Designing a minibinder against a ribosomal protein acetyltransferase

The target is [ribosomal protein bS18]-alanine N-acetyltransferase from Sporichthyaceae.

Target sequence: MELRPVRWWDIEELTGIEAVLFGVDAWTAETFWGELAGIPATRWYRAAVEGEEIVGYVGLAAIEGTGDVQTIAVRHDHQGTGLGGVLLGELLTQAQNAGCSEVLLEVRADNTAAIALYRRRDFVQIAERPQYYQDGVAALIMRREMSG

Starting binder: MLRRVVRELREEYRREDPAIVDVALEQLAEYVRERGEEKFTREEMLALFAEIFEPLKPGAEALRNGRHLR

Folding the sequences together gives this model.
């Protein structure tokens, strides 16, 4: 398994993975293109690759000292393997390198595995957005303080 | 040759946002290098650049999405 930068030709494969994992909340190709437009100034994106296939990906927005986890995703057949933690760790390293004082994320309130992972990496819930996702589930807003 | 095409594209797109042009040029260069520079004609590289550049333009993104939903 190798981590490499996301490229424009990955977008079709990424949107395929998005559709399976996130359904109606999936990002579109247009969203991914918009993220690529910010690389490297405000965006940083990596894909986890096995052979020729993307099995996970992670994206950071870092603007004026605040990092945002734009996306972090692991294909179903690679979930529960620790890959989510690897991707999050790489993102946090990049946020540190970019000089972020904090990193924020939004996560479905019913995603107990992701919430547990984020808590182990020192994210704490700071807010909740009721009925944020299209199926009516709330989003938790979580924040990690970056030490300088 | 990729270097000549890059110079030509910088001149042709000189009135566009140079940051967006740079993103598109890097994406083109990575695509061509990974597959072998010798396998592409000048015309093919110019066409690929246009394919990469058009969706990066802010106006196109604004019309389709308005804002990110994350």
């Amino acid at each position: 398994m190798e981590l490499r930068p996301v490229r424009w030709w990955d977008i079709e494969e990424l949107t395929g993975i998005e559709a399976v994992l996130f359904g109606v909340d999936a990002w579109t190709a247009e969203t991914f293109w918009g993220e690529l437009a910010g690389i490297p100034a405000t965006r940083w994106y990596r894909a986890a690759v096995e052979g020729e296939e993307i099995v996970g990906y992670v994206g950071l927005a870092a603007i004026e000292g605040t990092g945002d986890v734009q996306t972090i995703a692991v294909r179903h057949d690679h979930q529960g393997t620790g890959l989510g933690g690897v991707l999050l760790g790489e993102l946090l390293t990049q946020a540190q390198n970019a000089g972020c004082s904090e990193v924020l994320l939004e996560v479905r309130a019913d995603n107990t595995a992701a919430i547990a992972l984020y808590r182990r990496r020192d994210f704490v819930q700071i807010a909740e957005r009721p009925q944020y996702y299209q199926d009516g589930v709330a989003a938790l807003i979580m924040r990690r303080e970056m030490s300088g | 040759m990729l270097r000549r095409v890059v110079r030509e594209l910088r001149e042709e797109y000189r009135r566009e946002d140079p940051a967006i042009v740079d993103v598109a040029l890097e994406q083109l260069a990575e695509y061509v290098r990974e597959r072998g520079e010798e396998k592409f004609t000048r015309e093919e590289m110019l066409a690929l650049f246009a394919e990469i550049f058009e969706p990066l333009k802010p106006g196109a993104e604004a019309l389709r999405n308005g804002r990110h939903l994350r």

Every structure and outcome here reflects how a predictive model sees the interface, and none is a laboratory measurement.

Q: The starting binder has no reliable placement on the target, so its residues have no known partners. What comes of changing its arginine 64 to glutamine, in helix 3?

A: Predicted binding is weaker, and the starting design remains the incumbent, the best so far. The swap removes a positive charge, but with the placement still uncertain, no contact explains the loss.

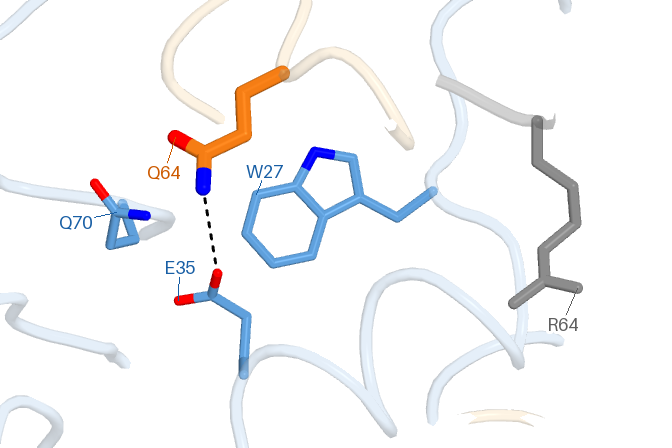
Arginine 64 to glutamine, with the old binder laid onto the new pose, the old side chain gray, the new one orange, and target Trp27, Glu35 and Gln70 blue. Dashes in these pictures mark polar contacts in a single prediction; the text follows the consensus of the predictions, so the two can differ.

Q: Still without dependable contacts, suppose the binder takes four swaps: glutamate 30 to alanine in helix 2, proline 55 to lysine and leucine 63 to isoleucine in helix 3, and histidine 68 to asparagine in the tail loop. What follows?

A: This design is predicted to bind better and becomes the incumbent. Ala30 rests against target Arg7 and Trp9, Lys55 against target Trp33, and Ile63 against target Arg43, while Asn68 grazes target Gln70. Removing a proline may steady helix 3, though no single swap can take the credit.

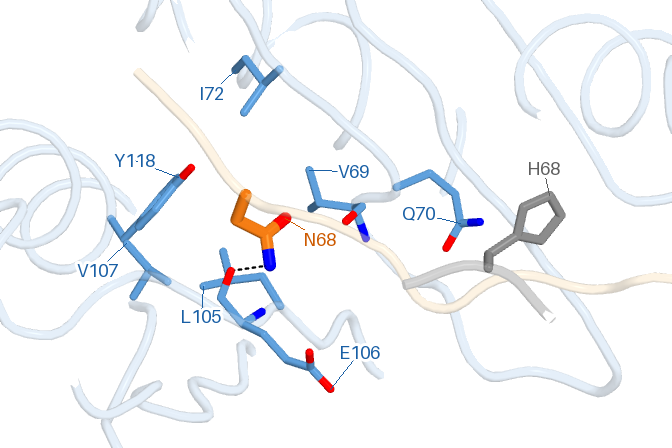
Histidine 68 to asparagine near target Gln70, Glu106 and Tyr118, with the old binder laid onto the new pose.

Q: Binder Leu48 now meets target Trp8, and binder Leu56 covers target Trp33, Leu36 and Ala37. What if leucine 48 to methionine and leucine 56 to valine come with lysine 55 to phenylalanine, beside target Trp33, and asparagine 68 to valine, near target Gln70?

A: The calculation strongly disfavors the set, and the binder loses its defined placement. Valine is shorter than leucine and less suited to a helix, so it may spoil a hydrophobic contact, but the effects cannot be separated.

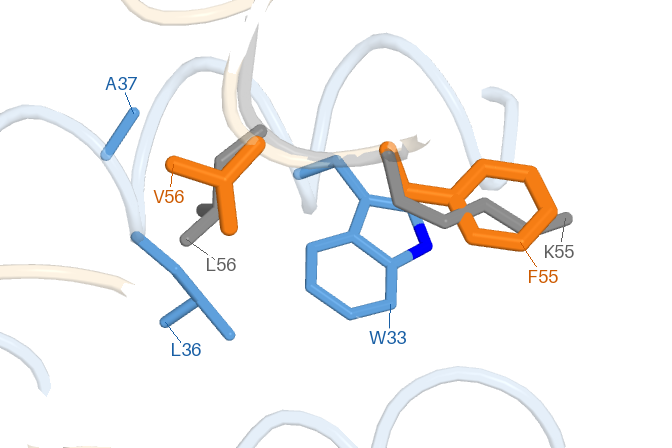
Leucine 56 to valine and lysine 55 to phenylalanine, with target Trp33, Leu36 and Ala37.

Q: In helix 2, binder Val23 lies against target Ala37. How does valine 23 to serine fare?

A: It is computed to be favorable and is kept. Ser23 retains that contact and hydrogen bonds to the target backbone at Leu36 and Ile39, which likely explains the gain. The binder also shifts: its Ala62 reaches target Glu30, its Gln27 loses a backbone hydrogen bond with target Trp8, and its Ala30 leaves target Trp9.

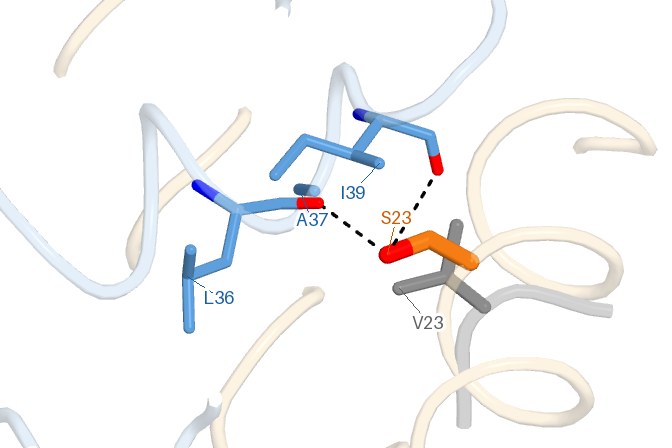
Valine 23 to serine beside target Leu36, Ala37 and Ile39.

Q: In the binder's tail, Leu69 only brushes target Trp27. What does leucine 69 to glutamine do?

A: Predicted binding is much weaker, so leucine stays. The variant cannot be placed with confidence, an effect that so faint a contact does not explain.

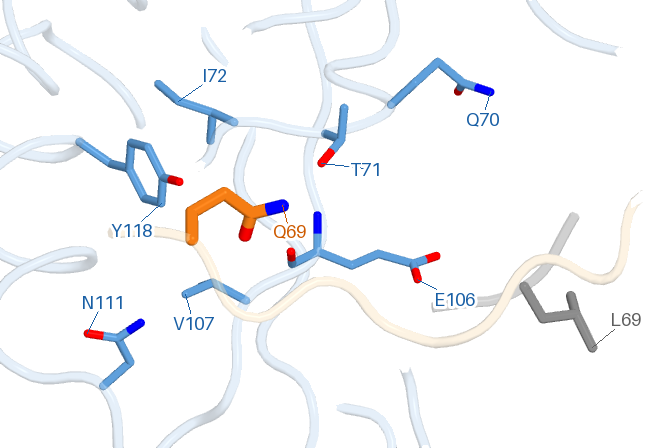
Leucine 69 to glutamine, laid onto the earlier pose, near target Gln70, Glu106 and Tyr118.

Q: Binder Ala19, in helix 2, sits just within reach of target Ala37, Ile39 and Ala41. What about alanine 19 to isoleucine?

A: The result is expected to be a much stronger binder and takes over as incumbent. Ile19 settles against target Ala41, and binder Ile63 gains contact with target Glu35. The larger hydrophobic side chain probably fills space that alanine leaves open.

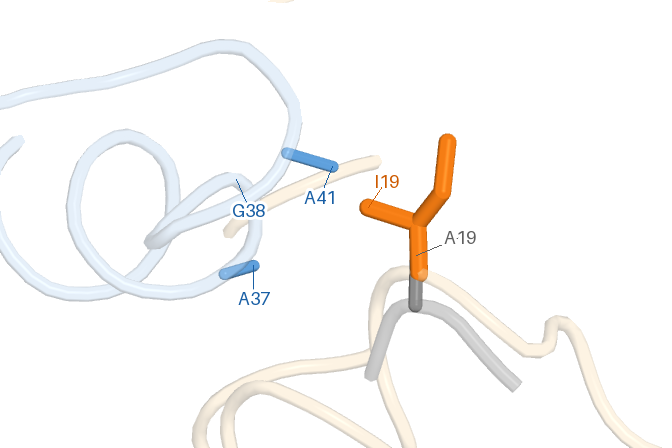
Alanine 19 to isoleucine with target Ala37, Gly38 and Ala41.

Q: Binder Leu69 now skims three target aromatics, Trp27, Tyr132 and Tyr133. How does leucine 69 to tryptophan compare?

A: It is predicted to bind far worse and is dropped. Trp69 lies against target Glu106, while binder Ala62 parts from target Glu30. Accommodating the bulky ring may disturb the seating of helix 3.

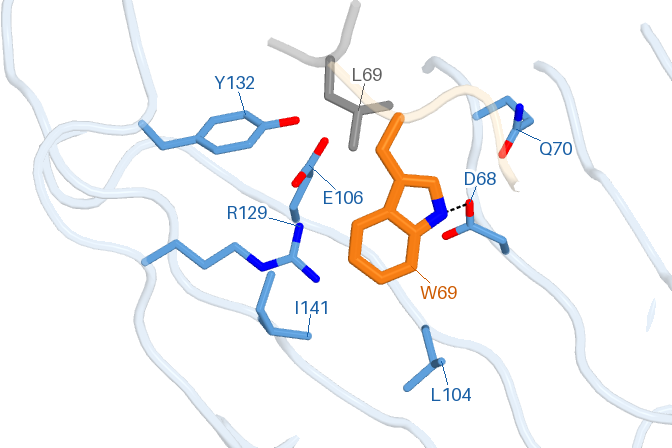
Leucine 69 to tryptophan among target Gln70, Glu106 and Tyr132.

Q: Binder Ser23 bonds to the backbone of target Leu36 and Ile39, while binder Leu25 has no lasting partner. Binder Ile63 covers target Thr31, Gly34 and Glu35, and binder Asn68 makes a backbone hydrogen bond to target Trp27. What happens with serine 23 to alanine, leucine 25 to alanine, isoleucine 63 to methionine and asparagine 68 to histidine?

A: The combination is computed to be highly unfavorable, and the incumbent stands. Ala23 keeps only target Ala37, and Ala25 finds no partner. Met63 meets target Gly34, Glu35 and Arg43, His68 touches target Thr31 and hydrogen bonds to Glu35, and binder Arg70 leaves target Asp25. Losing the serine's hydrogen bonds is a plausible cost, though this round does not isolate it.

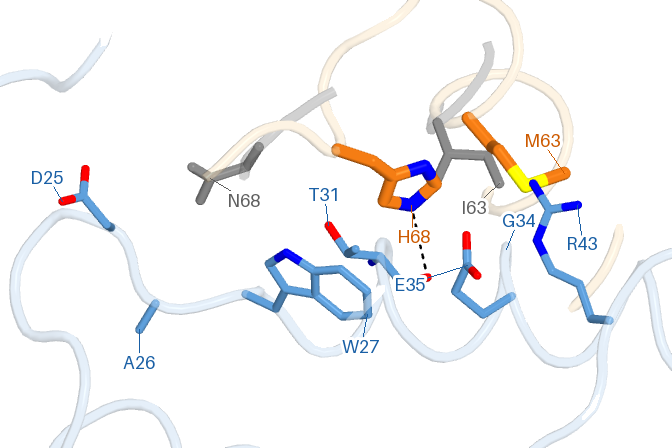
Isoleucine 63 to methionine and asparagine 68 to histidine, with target Trp27, Thr31, Glu35 and Arg43.

Q: Binder Ile19 leans on target Ala41, and binder Ile63 on target Thr31, Gly34 and Glu35. More faintly, binder Ile20 touches target Ala37, and binder Arg67 target Glu35 and Gln70. What of isoleucine 19 to alanine, isoleucine 20 to threonine, isoleucine 63 to glutamine and arginine 67 to alanine?

A: Predicted binding is far weaker, with no trustworthy placement, and none is kept. The set undoes the earlier gain at position 19 and makes two other hydrophobic positions polar, so lost packing is a likely contributor.

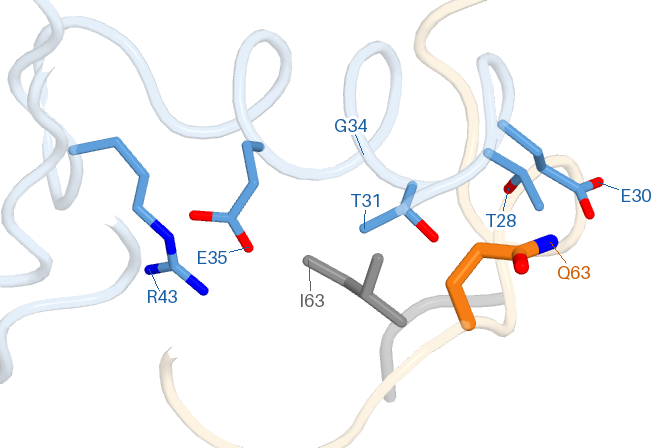
Isoleucine 63 to glutamine, laid onto the earlier pose, with target Thr31, Gly34 and Glu35.

Q: The incumbent's Leu69 still lightly touches target Trp27, Tyr132 and Tyr133. What does leucine 69 to glutamine do now that the binder carries Ile19?

A: Predicted binding is about the same, and leucine is retained. Gln69 holds no steady contact. Since this swap was costly before, Ile19 may anchor the binder well enough to tolerate it: a swap's effect can depend on the rest of the design.

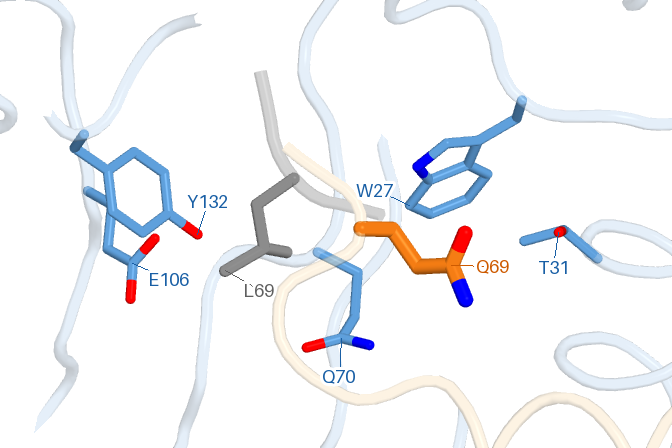
Leucine 69 to glutamine with target Trp27, Glu106 and Tyr132.

Q: Binder Gln27 lies along target Arg7 and Trp8, bonding to the latter's backbone, and binder Leu56 covers target Trp33, Leu36 and Ala37. Binder Glu34 grazes target Trp9, as binder Arg67 does target Glu35 and Gln70. Where do glutamine 27 to alanine, glutamate 34 to glycine, leucine 56 to lysine and arginine 67 to lysine lead?

A: The variant is expected to be a much weaker binder and is set aside. Its position on the target becomes uncertain. A charge on a hydrophobic patch, a lost hydrogen bond and a glycine in a helix could each contribute.

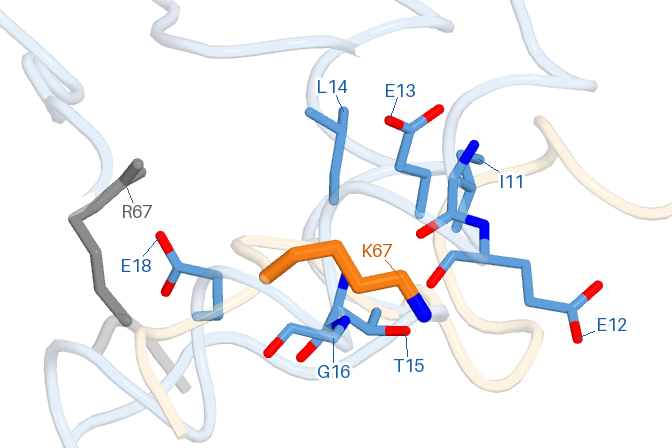
Arginine 67 to lysine, laid onto the earlier pose, near target Glu12, Thr15 and Glu18.

Q: Binder Asn68 has its backbone hydrogen bond to target Trp27. What does asparagine 68 to histidine do alone?

A: The calculation disfavors it, so asparagine stays. His68 keeps the bond and adds packing against target Trp27, so the contacts do not account for the decline.

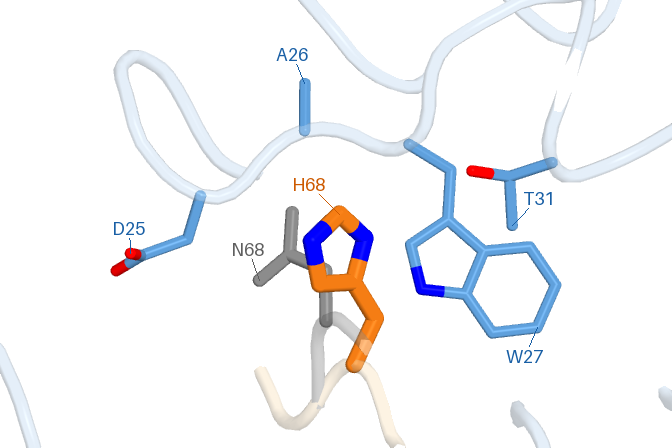
Asparagine 68 to histidine with target Asp25, Trp27 and Thr31.

Q: Starting from that same backbone bond to target Trp27, what about asparagine 68 to tyrosine?

A: Predicted binding is essentially unchanged, as is the incumbent. Tyr68 rests on target Trp27 and Thr31 and hydrogen bonds to target Glu35, perhaps offsetting the backbone bond it gives up. Ring size alone therefore seems not to be histidine's problem.

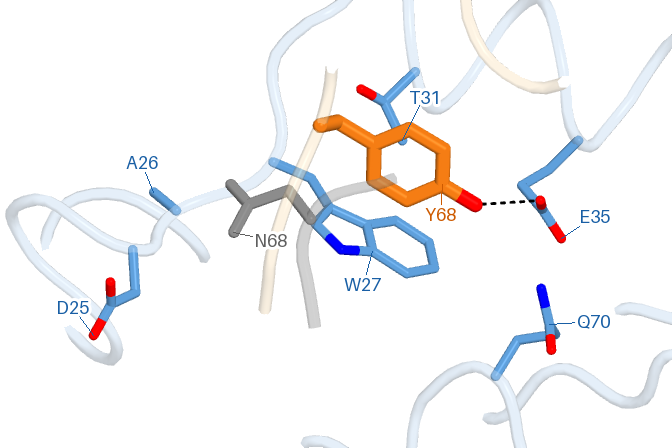
Asparagine 68 to tyrosine with target Trp27, Thr31 and Glu35.

Q: Binder Ser23 touches target Ala37 and bonds to the target backbone at Leu36 and Ile39. How does serine 23 to phenylalanine turn out?

A: It is predicted to bind much worse and is discarded. No dependable placement remains. Phenylalanine has no hydroxyl for those bonds, and its ring is probably too large to sit so near the target backbone.

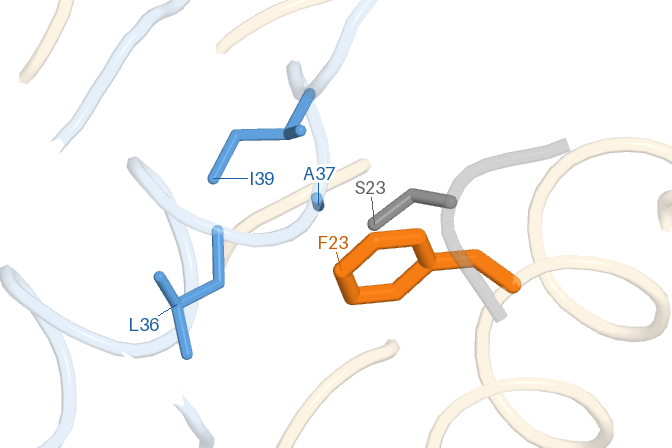
Serine 23 to phenylalanine beside target Leu36, Ala37 and Ile39.

Q: Binder Ala30 sits against target Arg7. What comes of alanine 30 to isoleucine?

A: This swap is strongly disfavored by the calculation, and alanine remains. Ile30 contacts target Trp9 instead, binder Glu34 gains a salt bridge with target Arg7, and binder Leu48 leaves target Trp8. The branched side chain may hinder the close approach of helix 2, at a cost the salt bridge does not repay.

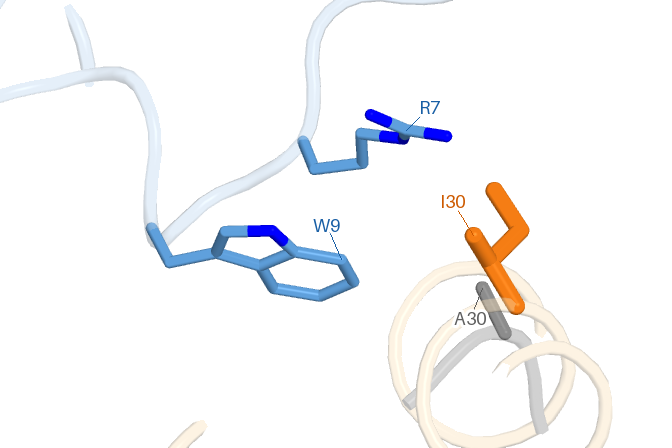
Alanine 30 to isoleucine with target Arg7 and Trp9.

Q: From helix 3, binder Ile52 presses on target Trp8. What is the effect of isoleucine 52 to aspartate?

A: Predicted binding is much weaker, and the incumbent holds. The variant has no well-defined placement. A short, charged side chain is costly to shield from water and probably makes a poor cover for the tryptophan ring.

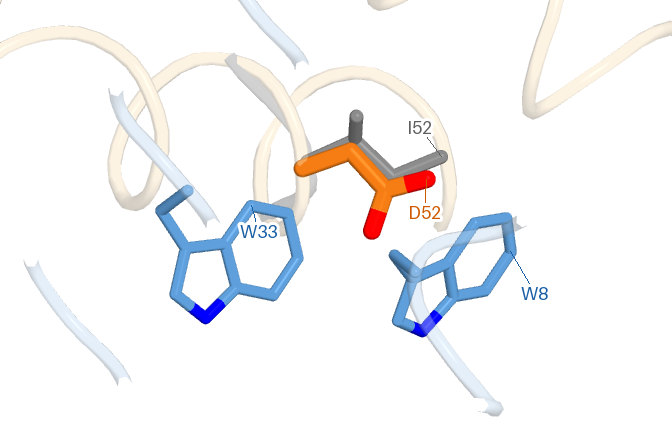
Isoleucine 52 to aspartate, laid onto the earlier pose, with target Trp8 and Trp33.

Q: Binder Ile19 contacts target Ala41, and binder Glu34 skims target Trp9. Binder Ile63 spans target Thr31, Gly34 and Glu35, and binder Asn68 bonds to target Trp27. What follows from isoleucine 19 to leucine, glutamate 34 to threonine, isoleucine 63 to glycine and asparagine 68 to leucine?

A: Together they are computed to be very unfavorable and are not adopted. Leu19 and Thr34 keep the old partners, but the binder shifts. Gly63 makes a backbone hydrogen bond to target Gln70, Leu68 meets target Asn111, and binder Ala62 and Arg70 leave target Glu30 and Asp25, respectively. Removing the side chain at 63 may unseat helix 3 and the tail, although the other swaps could share the blame.

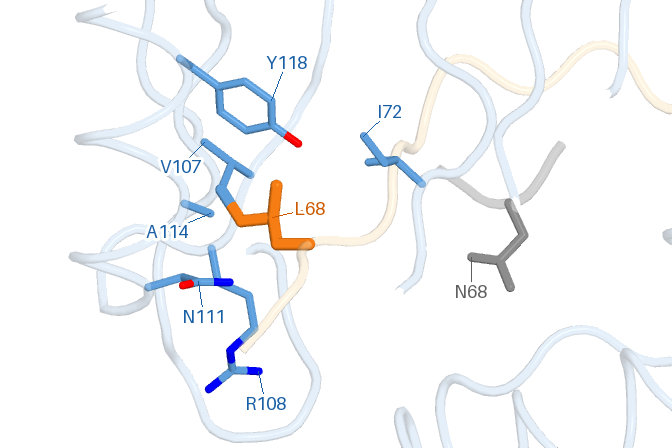
Asparagine 68 to leucine near target Val107, Asn111 and Tyr118, with the old binder laid onto the new pose.

Q: Binder Pro58, in helix 3, makes glancing contact with target Glu30. How does proline 58 to alanine fare?

A: The calculation favors it, making this the incumbent. Ala58 touches target Glu30 just as lightly, and binder Leu48 loses target Trp8, so the contacts offer no explanation. Alanine restores the backbone amide hydrogen that proline lacks, which may make the helix more regular.

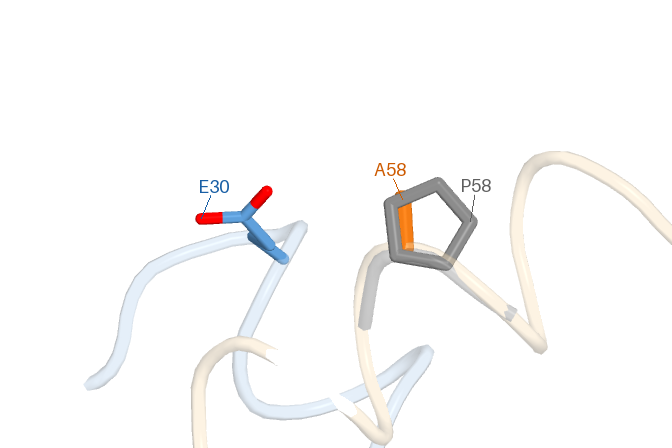
Proline 58 to alanine beside target Glu30.

Q: Binder Pro18, in helix 2, has no consistent partner on the target. What does proline 18 to alanine bring?

A: Predicted binding stays about level, and the swap is not carried forward. Ala18 finds no partner either. Proline is often tolerated near the start of a helix, so there may be little strain to relieve.

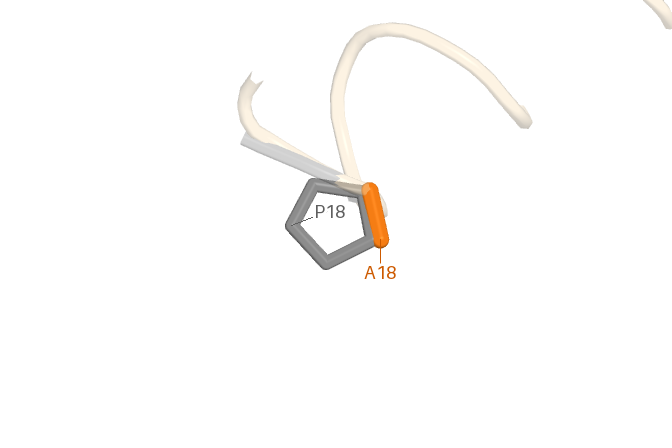
Proline 18 to alanine, with no target residue close enough to be drawn.

The best design overall is the incumbent from round 18. It carries alanine 19 to isoleucine, valine 23 to serine, glutamate 30 to alanine, proline 55 to lysine, proline 58 to alanine, leucine 63 to isoleucine and histidine 68 to asparagine. It is predicted to bind far better than the start, with a confidently modelled interface.

Final binder: MLRRVVRELREEYRREDPIIVDSALEQLAAYVRERGEEKFTREEMLALFAEIFEKLKAGAEAIRNGRNLR

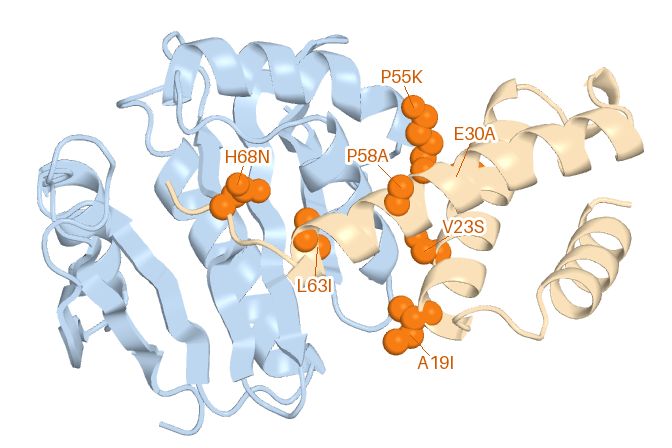
The whole final complex, with the target pale blue, the binder pale orange, and side chains that differ from the start as orange spheres.

What does this target want from a binder? Along helix 2, the predictions favor a sizable hydrophobic residue at 19, against target Gly38 and Ala41, a small hydrogen bonding serine at 23, facing the backbone of target Leu36 and Ile39, and a compact alanine at 30, beside target Arg7. Binder Glu26, Gln27 and Tyr31 add a salt bridge, a hydrogen bond and packing across target Arg7, Trp8 and Trp9, though none is tested alone.

Along helix 3, they favor hydrophobic Ile52 over target Trp8, and alanine over proline at 58. The preferred design also sets Lys55 and Leu56 on the patch around target Trp33, and Ala62 and Ile63 along the target helix from Glu30 to Glu35. Evidence for 55, 56 and 63 comes only from combined swaps, and 62 is never varied.

In the modelled tail, Asn68 makes a backbone bond to target Trp27, though tyrosine does about as well. Leu69 meets target Glu106 and Tyr132, and the untested Arg70 forms a salt bridge with target Glu18, hydrogen bonds to target Thr71 and lies against target Phe22, Asp25 and Trp27.

The predictions argue against bulky replacements at binder positions 23, 30 and 69, aspartate at 52 and histidine at 68. Overall they favor side chains sized to their sites, with the target's Trp8 and Trp33 covered by nonpolar surface.